# A nanobody against the strand face of ant Replication protein A

A phenylalanine stands out from one of the target's strands, with aliphatic side chains beside it and polar, charged loops farther out. The target is Replication protein A 70 kDa DNA-binding subunit from ants (Formicidae), possibly just one domain of it. The binder is a 116-residue nanobody. Every structure and binding effect described here is a computational prediction, not a measurement.

Target sequence: MYNLTEGALEKIMRDIDVPNPVLQVLSYKKLPRNANKDGSGNDRFRLLISDGQKLNSFTMLSAQLNDLITKNILNDYAICEITKYFMSSVYNNGEYKRVMLILDMEVLVSGDQVGNKIGNPTNIEMKP

Starting nanobody: QVQLQESGGGLVQAGGSLRLSCAASGNISPDWVMGWYRQAPGKEREFVAGILRVKTVYADSVKGRFTISRDNAKNTVYLQMNSLKPEDTAVYYCAADDLRDGEEYWGQGTQVTVSS

In silico complex, binder last:
């Protein structure tokens, strides 16, 4: 059984580096295509991730990692080590949002083997 | 739309150095994540280096030997590759990620060959 890196998400949101955090991917969602519908780009996926204490739903997967999803290596409840990532501030609808971009990761335990959400994590409080 | 063009690849002896350039032809922002990836024959594409503003991230296999940098005035990203090894032989690709619109842009690649 793997232990999640509890507290990692709050640190990451505050731009405190956490090397190689072990997180749970609770689910993922394919983003709708750009409104201009050129259709030439890769699919993009947004992940719901947990460190066992907090959740974050503004996590993007680099399109280079899409094979993890399409080959069902990364699936609901999987435990993953995030080996390379950035935190970015993105302007959207009149405000900035904090977006985590995963550049490289390893699936440590398949979601089929984990089977459940670990702990009882709550949403990260964004701001007042 | 953004187009990326890599240059600077070539043949170099082991232990040598090479500098790759990635010029962007469209609007890019300092807030985009820019990166380098590589693909050796018969292998999957792998992450090499990334830059977001002044922050940099490197694959473990290149850390200490490669340096990614960015010149926003020239709309260009660089990869300085030092202490090159035959294992660094690959096609190197530049990529840009604008997290706002969900688009990821790629260059066509430049060949780097390191001989022993």
């Amino acid at each position: 059984m793997y232990n999640l890196t509890e507290g990692a998400l709050e640190k990451i949101m505050r731009d405190i580096d956490v090397p190689n955090p072990v997180l749970q991917v609770l689910s993922y969602k394919k983003l709708p295509r750009n409104a201009n519908k050129d259709g030439s780009g890769n699919d993009r996926f947004r992940l719901l991730i947990s460190d066992g204490q907090k959740l974050n739903s503004f996590t993007m997967l680099s399109a280079q990692l899409n094979d993890l999803i399409t080959k069902n290596i990364l699936n609901d409840y999987a435990i993953c080590e995030i080996t390379k990532y950035f935190m970015s501030s993105v302007y959207n609808n009149g405000e900035y949002k904090r977006v985590m971009l995963i550049l490289d990761m390893e699936v440590l335990v398949s979601g089929d083997q984990v089977g459940n959400k670990i702990g009882n994590p709550t949403n990260i409080e964004m701001k007042p | 739309q953004v187009q990326l063009q890599e240059s600077g690849g070539g043949l170099v002896q082991a232990g040598g150095s090479l500098r790759l350039s990635c010029a962007a032809s469209g609007n890019i922002s300092p807030d985009w994540v820019m990166g380098w990836y590589r693909q050796a024959p018969g292998k999957e594409r792998e992450f090499v280096a990334g830059i977001l503003r002044v922050k940099t991230v490197y694959a473990d296999s290149v850390k200490g030997r490669f340096t990614i940098s960015r010149d926003n005035a020239k709309n260009t990203v660089y990869l300085q590759m030092n202490s090159l090894k035959p294992e660094d032989t690959a096609v190197y690709y530049c990529a840009a990620d604008d997290l706002r619109d969900g688009e990821e842009y790629w260059g066509q690649g430049t060949q780097v060959t390191v001989s022993s």

Numbering runs sequentially along each chain, without an antibody numbering scheme. That phenylalanine is target Phe86, and the binder's Val33, Leu52, Lys55 and Val57 gather around it. CDR3 reaches toward target Met60, Val90 and Arg44, while framework residues meet target Gln64, Lys84 and Leu103. Each round makes its substitutions in the working design, the best so far, and is compared with it.

## The Phe86 strand and the neighbouring hydrophobic patch

Round 1 is L52S in CDR2, where the leucine lies against target Phe86 and Ser88. The predicted interaction with the target suffers. Serine still reaches Phe86 but loses Ser88, and new hydrogen bonds from binder Glu104 and Tyr105 to target Asn42 and Lys37 do not compensate. A small hydroxyl side chain probably covers the aromatic ring less well than leucine.

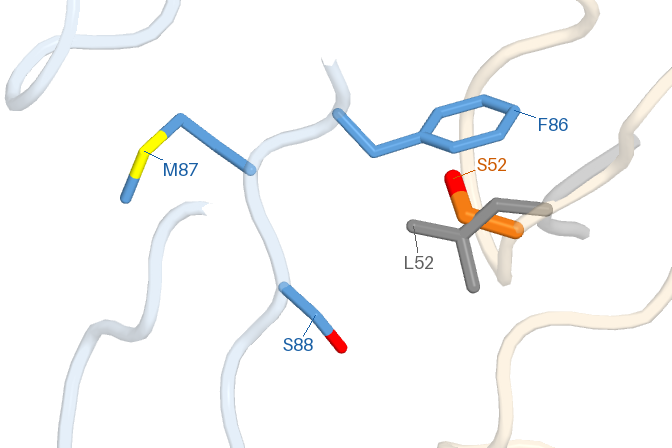
L52S beside target Phe86, Met87 and Ser88, with the old side chain gray, the new one orange and target residues blue. Throughout, dashed lines are the polar contacts of just the one model drawn; only those that persist from model to model count as bonds in the text.

Round 2 makes V57W, replacing a CDR2 valine that rests on target Lys84 and Phe86. This leaves the binder's predicted hold far looser. The variant has no reliable bound arrangement, so its contacts cannot be read. My inference is that an indole is too bulky for the space the valine occupies.

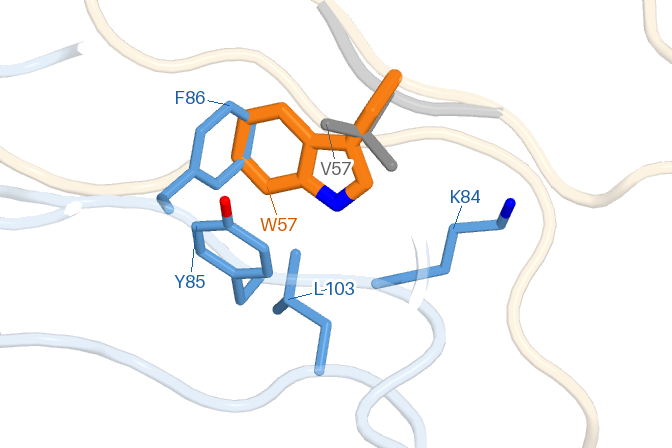
V57W laid onto the earlier design's pose, with target Lys84, Tyr85, Phe86 and Leu103.

Round 3 pairs L99N with D101Y in CDR3. Binder Leu99 sits among target Met60, Val90, Val99 and Leu101, whereas binder Asp101 has no consistent partner. Relative to the working design, predicted binding deteriorates. The asparagine trades that nonpolar packing for a hydrogen bond to target Ser88, and the tyrosine only grazes target Leu31. I suspect the lost packing, though this pair cannot separate the two effects.

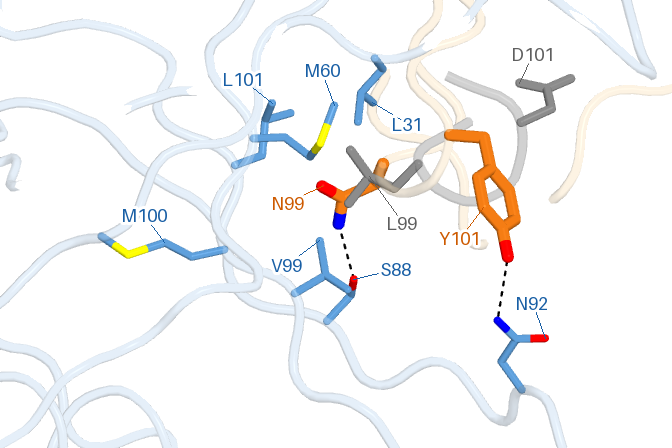
L99N and D101Y with target Leu31, Met60, Ser88, Asn92, Val99, Met100 and Leu101.

## Around Ser88, Lys84 and Ser62

Round 4 is D31E in CDR1, where the aspartate just brushes target Ser88. Modelled engagement of the target intensifies, and Glu31 is carried forward. The glutamate is no more involved with Ser88, and the new contacts are all in the framework: binder Tyr37 hydrogen-bonds to target Ser62, Arg45 does so to target Gln64, and Phe47 meets target Asp104. The binder may settle a little differently, but the local contacts do not explain the gain.

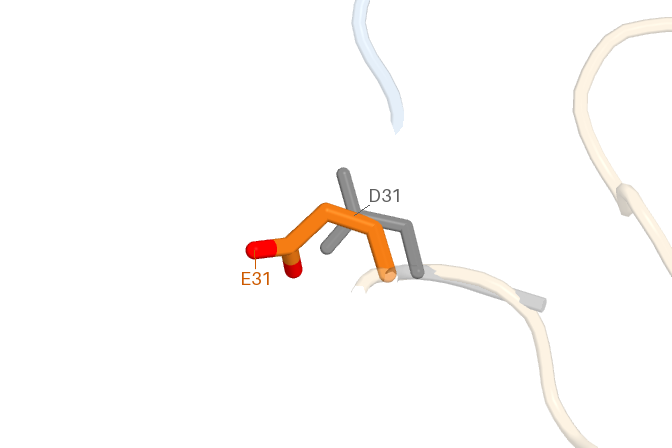
D31E, with no target residue near enough to be drawn.

Round 5 alters the binder by Y58G, removing a CDR2 tyrosine in glancing contact with target Lys84. The computed grip stays about as it was, and the tyrosine is kept. Glycine makes a backbone hydrogen bond to Lys84, so either the ring contributes little or the new bond offsets its loss.

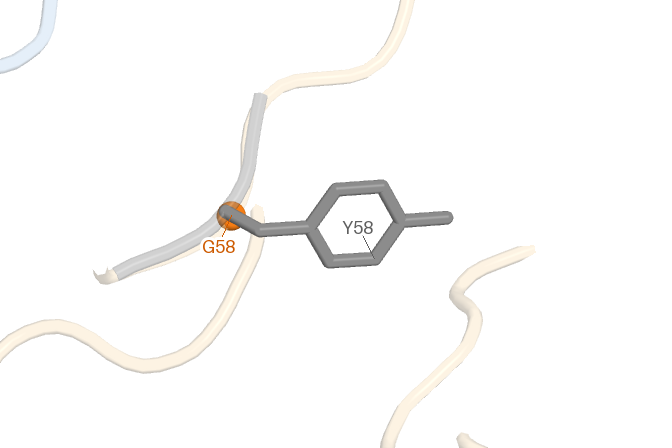
Y58G, with no target residue close enough to appear.

Round 6 introduces G50K at a CDR2 glycine on the fringe of target Phe86. With this substitution, the binder is expected to bind worse. The lysine hydrogen-bonds to target Ser62, while binder Tyr37 loses both its own bond to that serine and its packing on target Gln64. Other contacts shift too, some as gains. A long, charged side chain here seems to disturb the way the framework sits.

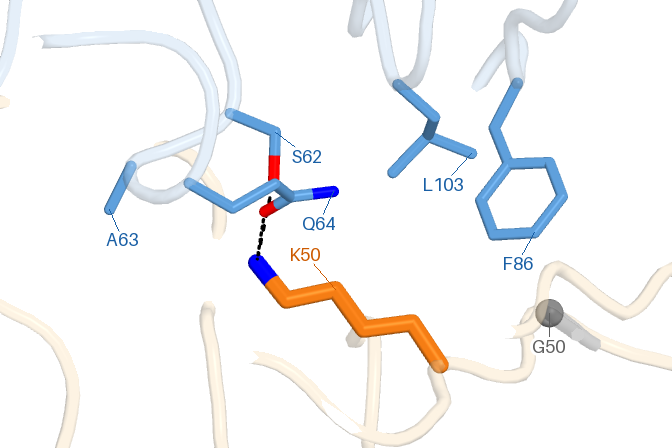
G50K with target Ser62, Ala63, Gln64, Phe86 and Leu103.

## Along the strand from Phe86 to Asn92

Round 7 is L99G, removing only the binder leucine that contacts target Met60, Val90, Val99 and Leu101. The interaction is predicted to suffer. Glycine retains just a trace of contact with Val90, and binder Glu104 loses a hydrogen bond to target Gln64. Together with round 3, this suggests that the patch needs a nonpolar side chain to cover it, although glycine may also make the loop more flexible.

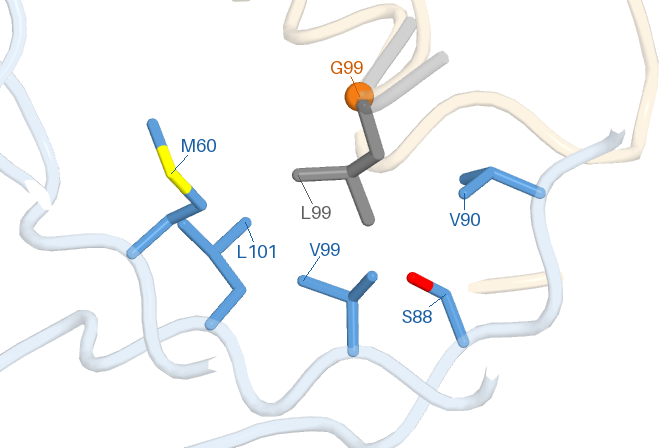
L99G with target Met60, Ser88, Val90, Val99 and Leu101.

Round 8 combines K55L and A59Y in CDR2. Binder Lys55 forms a salt bridge with target Asp15, and Ala59 lies at the edge of target Lys84. The pair leaves the modelled hold looser. Leu55 has no salt bridge and merely skims Phe86, while Tyr59 makes only marginal contact with target Lys84 and Asp104. Neither new side chain finds a real seat, but this round does not show which is responsible.

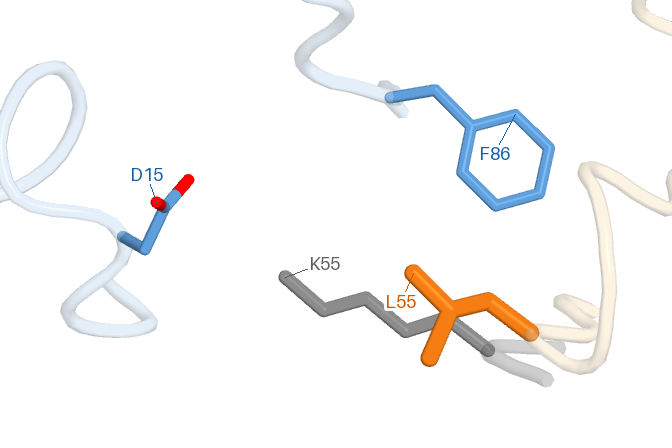
K55L with target Asp15 and Phe86.

Round 9 makes L52W, again replacing the leucine over target Phe86 and Ser88. Against the working design, computed binding deteriorates. Tryptophan keeps both contacts and extends to target Met87 and Ser89, so touching more of the strand is not enough. Since serine also fares worse, the position probably favors the size and shape of leucine.

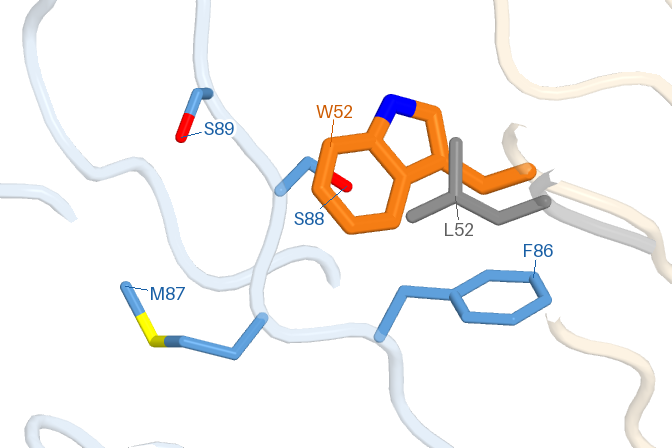
L52W with target Phe86, Met87, Ser88 and Ser89.

Round 10 is R100F in CDR3, where the arginine leans on target Val90. Predicted engagement wanes. The phenylalanine spreads across target Val90, Tyr91 and Asn92, but binder Leu99 loses target Val99, and binder Glu104 loses its hydrogen bond to the backbone of target Ala63. Binder Lys63 also comes near the like-charged target Lys84. The ring may gain its contacts by pulling the loop away from more useful ones.

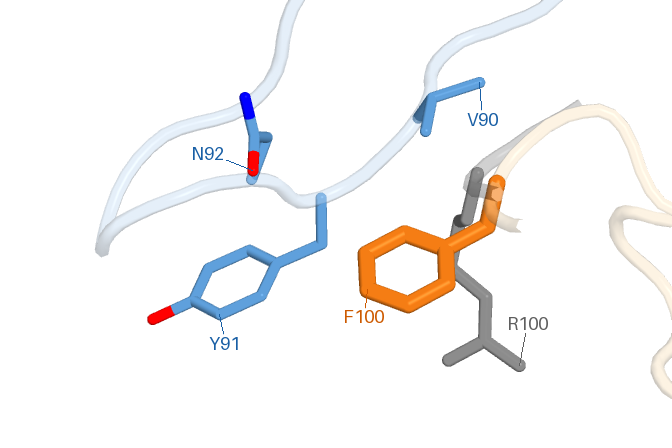
R100F with target Val90, Tyr91 and Asn92.

## The surface from Leu103 to Arg44

Round 11 alters the binder by V57I and D97Y. In the working design, Val57 rests on target Phe86, and Asp97 in CDR3 forms a salt bridge with target Arg44. The predicted grip is tightened, and both substitutions join Glu31 in the working design.

Ile57 contacts target Lys84 as well as Phe86, a modest enlargement compared with the tryptophan of round 2. Tyr97 gives up the salt bridge, lies against target Ser62, Leu101 and Leu103, and hydrogen-bonds to Ser62. Tyrosine plausibly suits this mixed surface, offering a ring to the leucines and a hydroxyl to the serine, but neither substitution can take the credit alone. Among other shifts, binder Lys55 now pairs with target Asp17, and binder Leu99 lets go of target Met60.

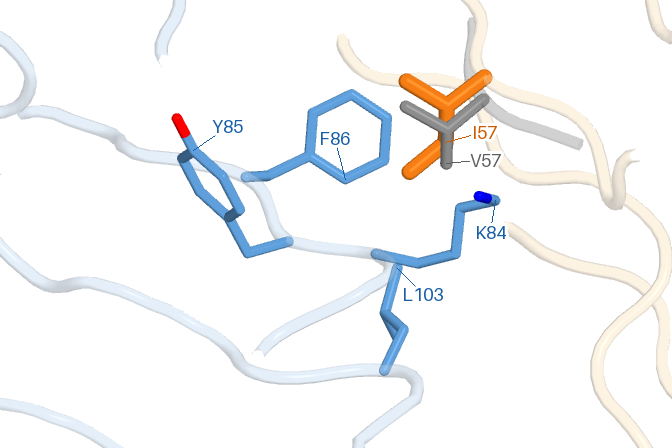
V57I with target Lys84, Tyr85, Phe86 and Leu103.

Round 12 is G102F, at a CDR3 glycine that only lightly contacts target Arg44 and Met60. With it, the binder is expected to bind better, and Phe102 is carried forward. The ring nestles among target Leu31, Arg46, Phe58, Thr59, Met60 and Val99, while its backbone hydrogen-bonds to Arg44. It appears to fill a largely nonpolar hollow that glycine leaves empty. That evidently outweighs the loss of some polar contacts, including the salt bridge from binder Asp60 to target Lys84.

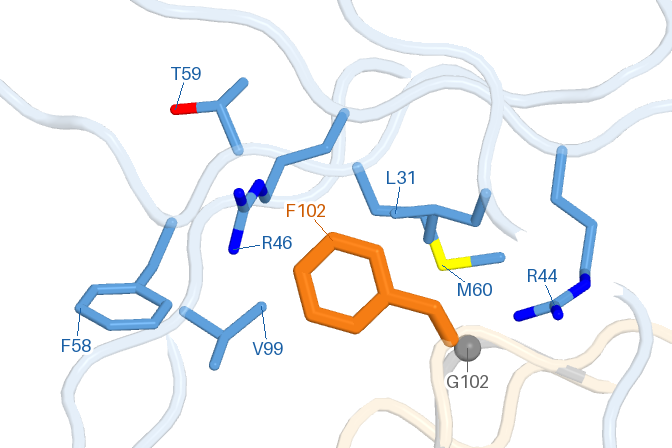
G102F with target Leu31, Arg44, Arg46, Phe58, Thr59, Met60 and Val99.

## The charged loops and the flank of Phe86

Round 13 makes K55S, replacing the lysine that pairs with target Asp17 and leans on Phe86. The modelled interaction is essentially unaffected, and Lys55 stays. Serine loses the salt bridge and hardly reaches the ring. An ion pair at the rim may be worth little, since water solvates the separated charges well.

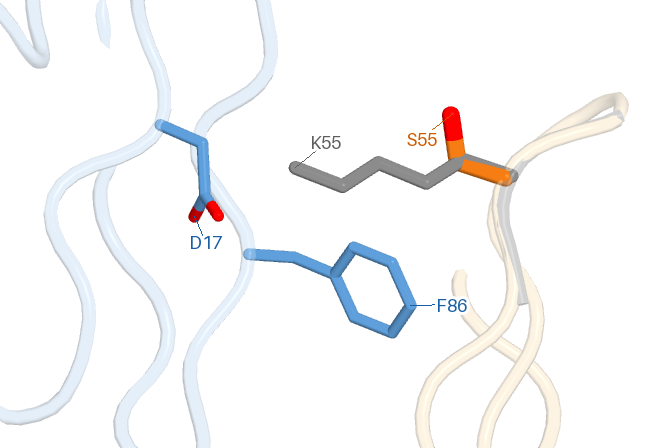
K55S with target Asp17 and Phe86.

Round 14 brings I51L and E103D together. Binder Ile51 in CDR2 grazes target Phe86, while Glu103 in CDR3 hydrogen-bonds to target Asn34, lies against Lys37 and Arg44, and forms a salt bridge with the latter. The pair leaves the predicted hold much as it was, and neither is adopted. Leu51 remains peripheral. Asp103 loses the Asn34 bond but makes salt bridges to both Lys37 and Arg44, so keeping the negative charge may be sufficient.

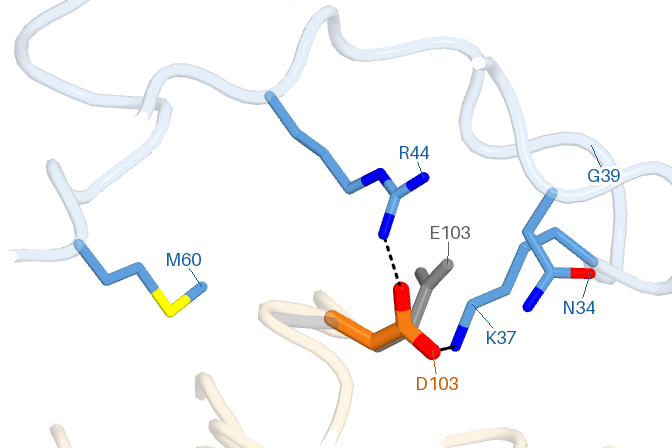
E103D with target Asn34, Lys37, Gly39, Arg44 and Met60.

Round 15 makes K55L alone, again at the lysine touching target Asp17 and Phe86. Relative to the working design, computed binding persists about unchanged, and the lysine is retained. Leucine, like serine, drops the salt bridge and only skims Phe86, so the position looks tolerant. This casts suspicion on A59Y in round 8, although the surrounding design has changed since then.

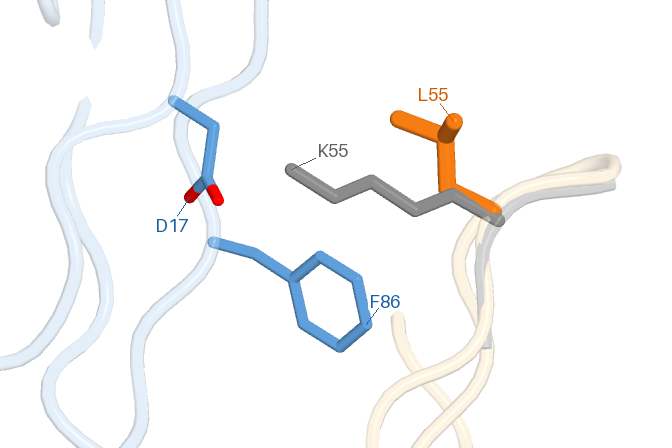
K55L with target Asp17 and Phe86.

Round 16 combines Y97D and E103K. Binder Tyr97 spans target Ser62, Leu101 and Leu103, and Glu103 engages target Asn34, Lys37 and Arg44. Predicted engagement wanes. Asp97 recovers the Arg44 salt bridge and still touches Leu101, but loses Ser62 and Leu103. Lys103 keeps only a contact with Asn34, and binder Tyr37 loses its hydrogen bonds to Ser62 and the Leu103 backbone. Removing the ring and placing a positive charge by a basic loop could each be costly, and the round does not distinguish them.

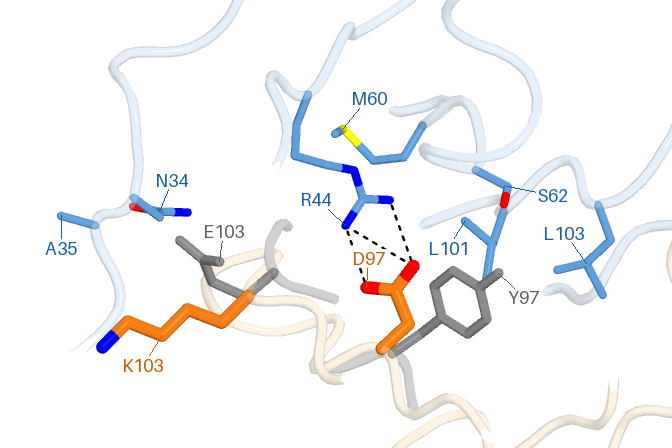
Y97D and E103K with target Asn34, Ala35, Arg44, Met60, Ser62, Leu101 and Leu103.

Round 17 alters the binder by G50D, at the glycine bordering target Phe86. The predicted grip is greatly loosened, and no dependable complex emerges. A carboxylate would probably be poorly solvated beside target Phe86 and Leu103. Since lysine also fares worse, the position may dislike charge, or may lack room for a side chain.

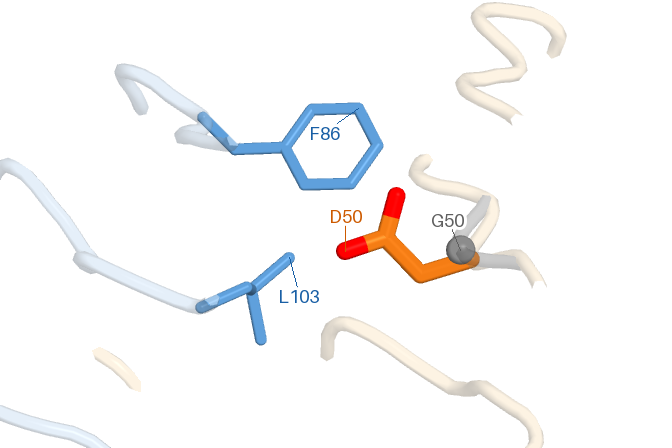
G50D laid onto the earlier design's pose, with target Phe86 and Leu103.

## The whole interface

The best design overall comes from round 12 and carries D31E, V57I, D97Y and G102F. It is predicted to bind far better than the starting nanobody, and its interface is modelled with confidence.

Final nanobody: QVQLQESGGGLVQAGGSLRLSCAASGNISPEWVMGWYRQAPGKEREFVAGILRVKTIYADSVKGRFTISRDNAKNTVYLQMNSLKPEDTAVYYCAAYDLRDFEEYWGQGTQVTVSS

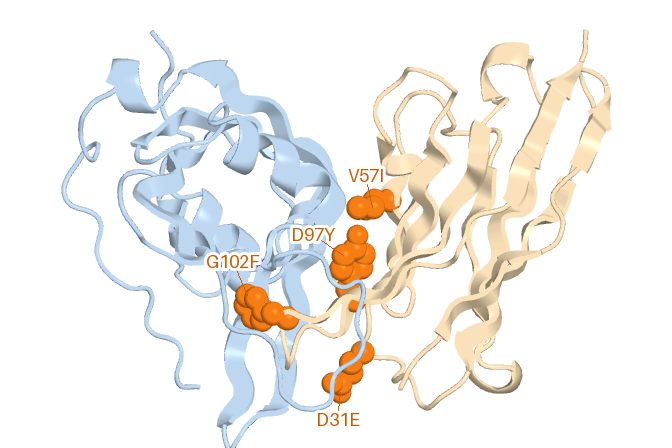
The final complex, with the target pale blue, the binder pale orange and side chains that differ from the start shown as orange spheres.

The predictions favor a binder that covers this target's nonpolar surface with well-fitted side chains. Around target Phe86, that means leucine at binder position 52 and a compact branched residue at 57, with Val33 alongside and glycine kept at 50. In CDR3, they favor leucine at 99 against target Val99 and Leu101, and phenylalanine at 102 in the hollow by target Phe58 and Met60. Tyrosine at 97, across target Ser62 and the nearby leucines, and an acid at 103, facing target Lys37 and Arg44, also appear suitable, though both are tested only in paired substitutions. Glutamate is favored over aspartate at 31 for no clear reason, while positions 55 and 58 tolerate the changes tried.

The predictions argue against either charge at binder position 50, tryptophan at 52 or 57, phenylalanine at 100, and small or polar replacements for the leucines at 52 and 99. Added bulk is favored where the target has room to receive it, and extra contacts are no guarantee of better predicted binding.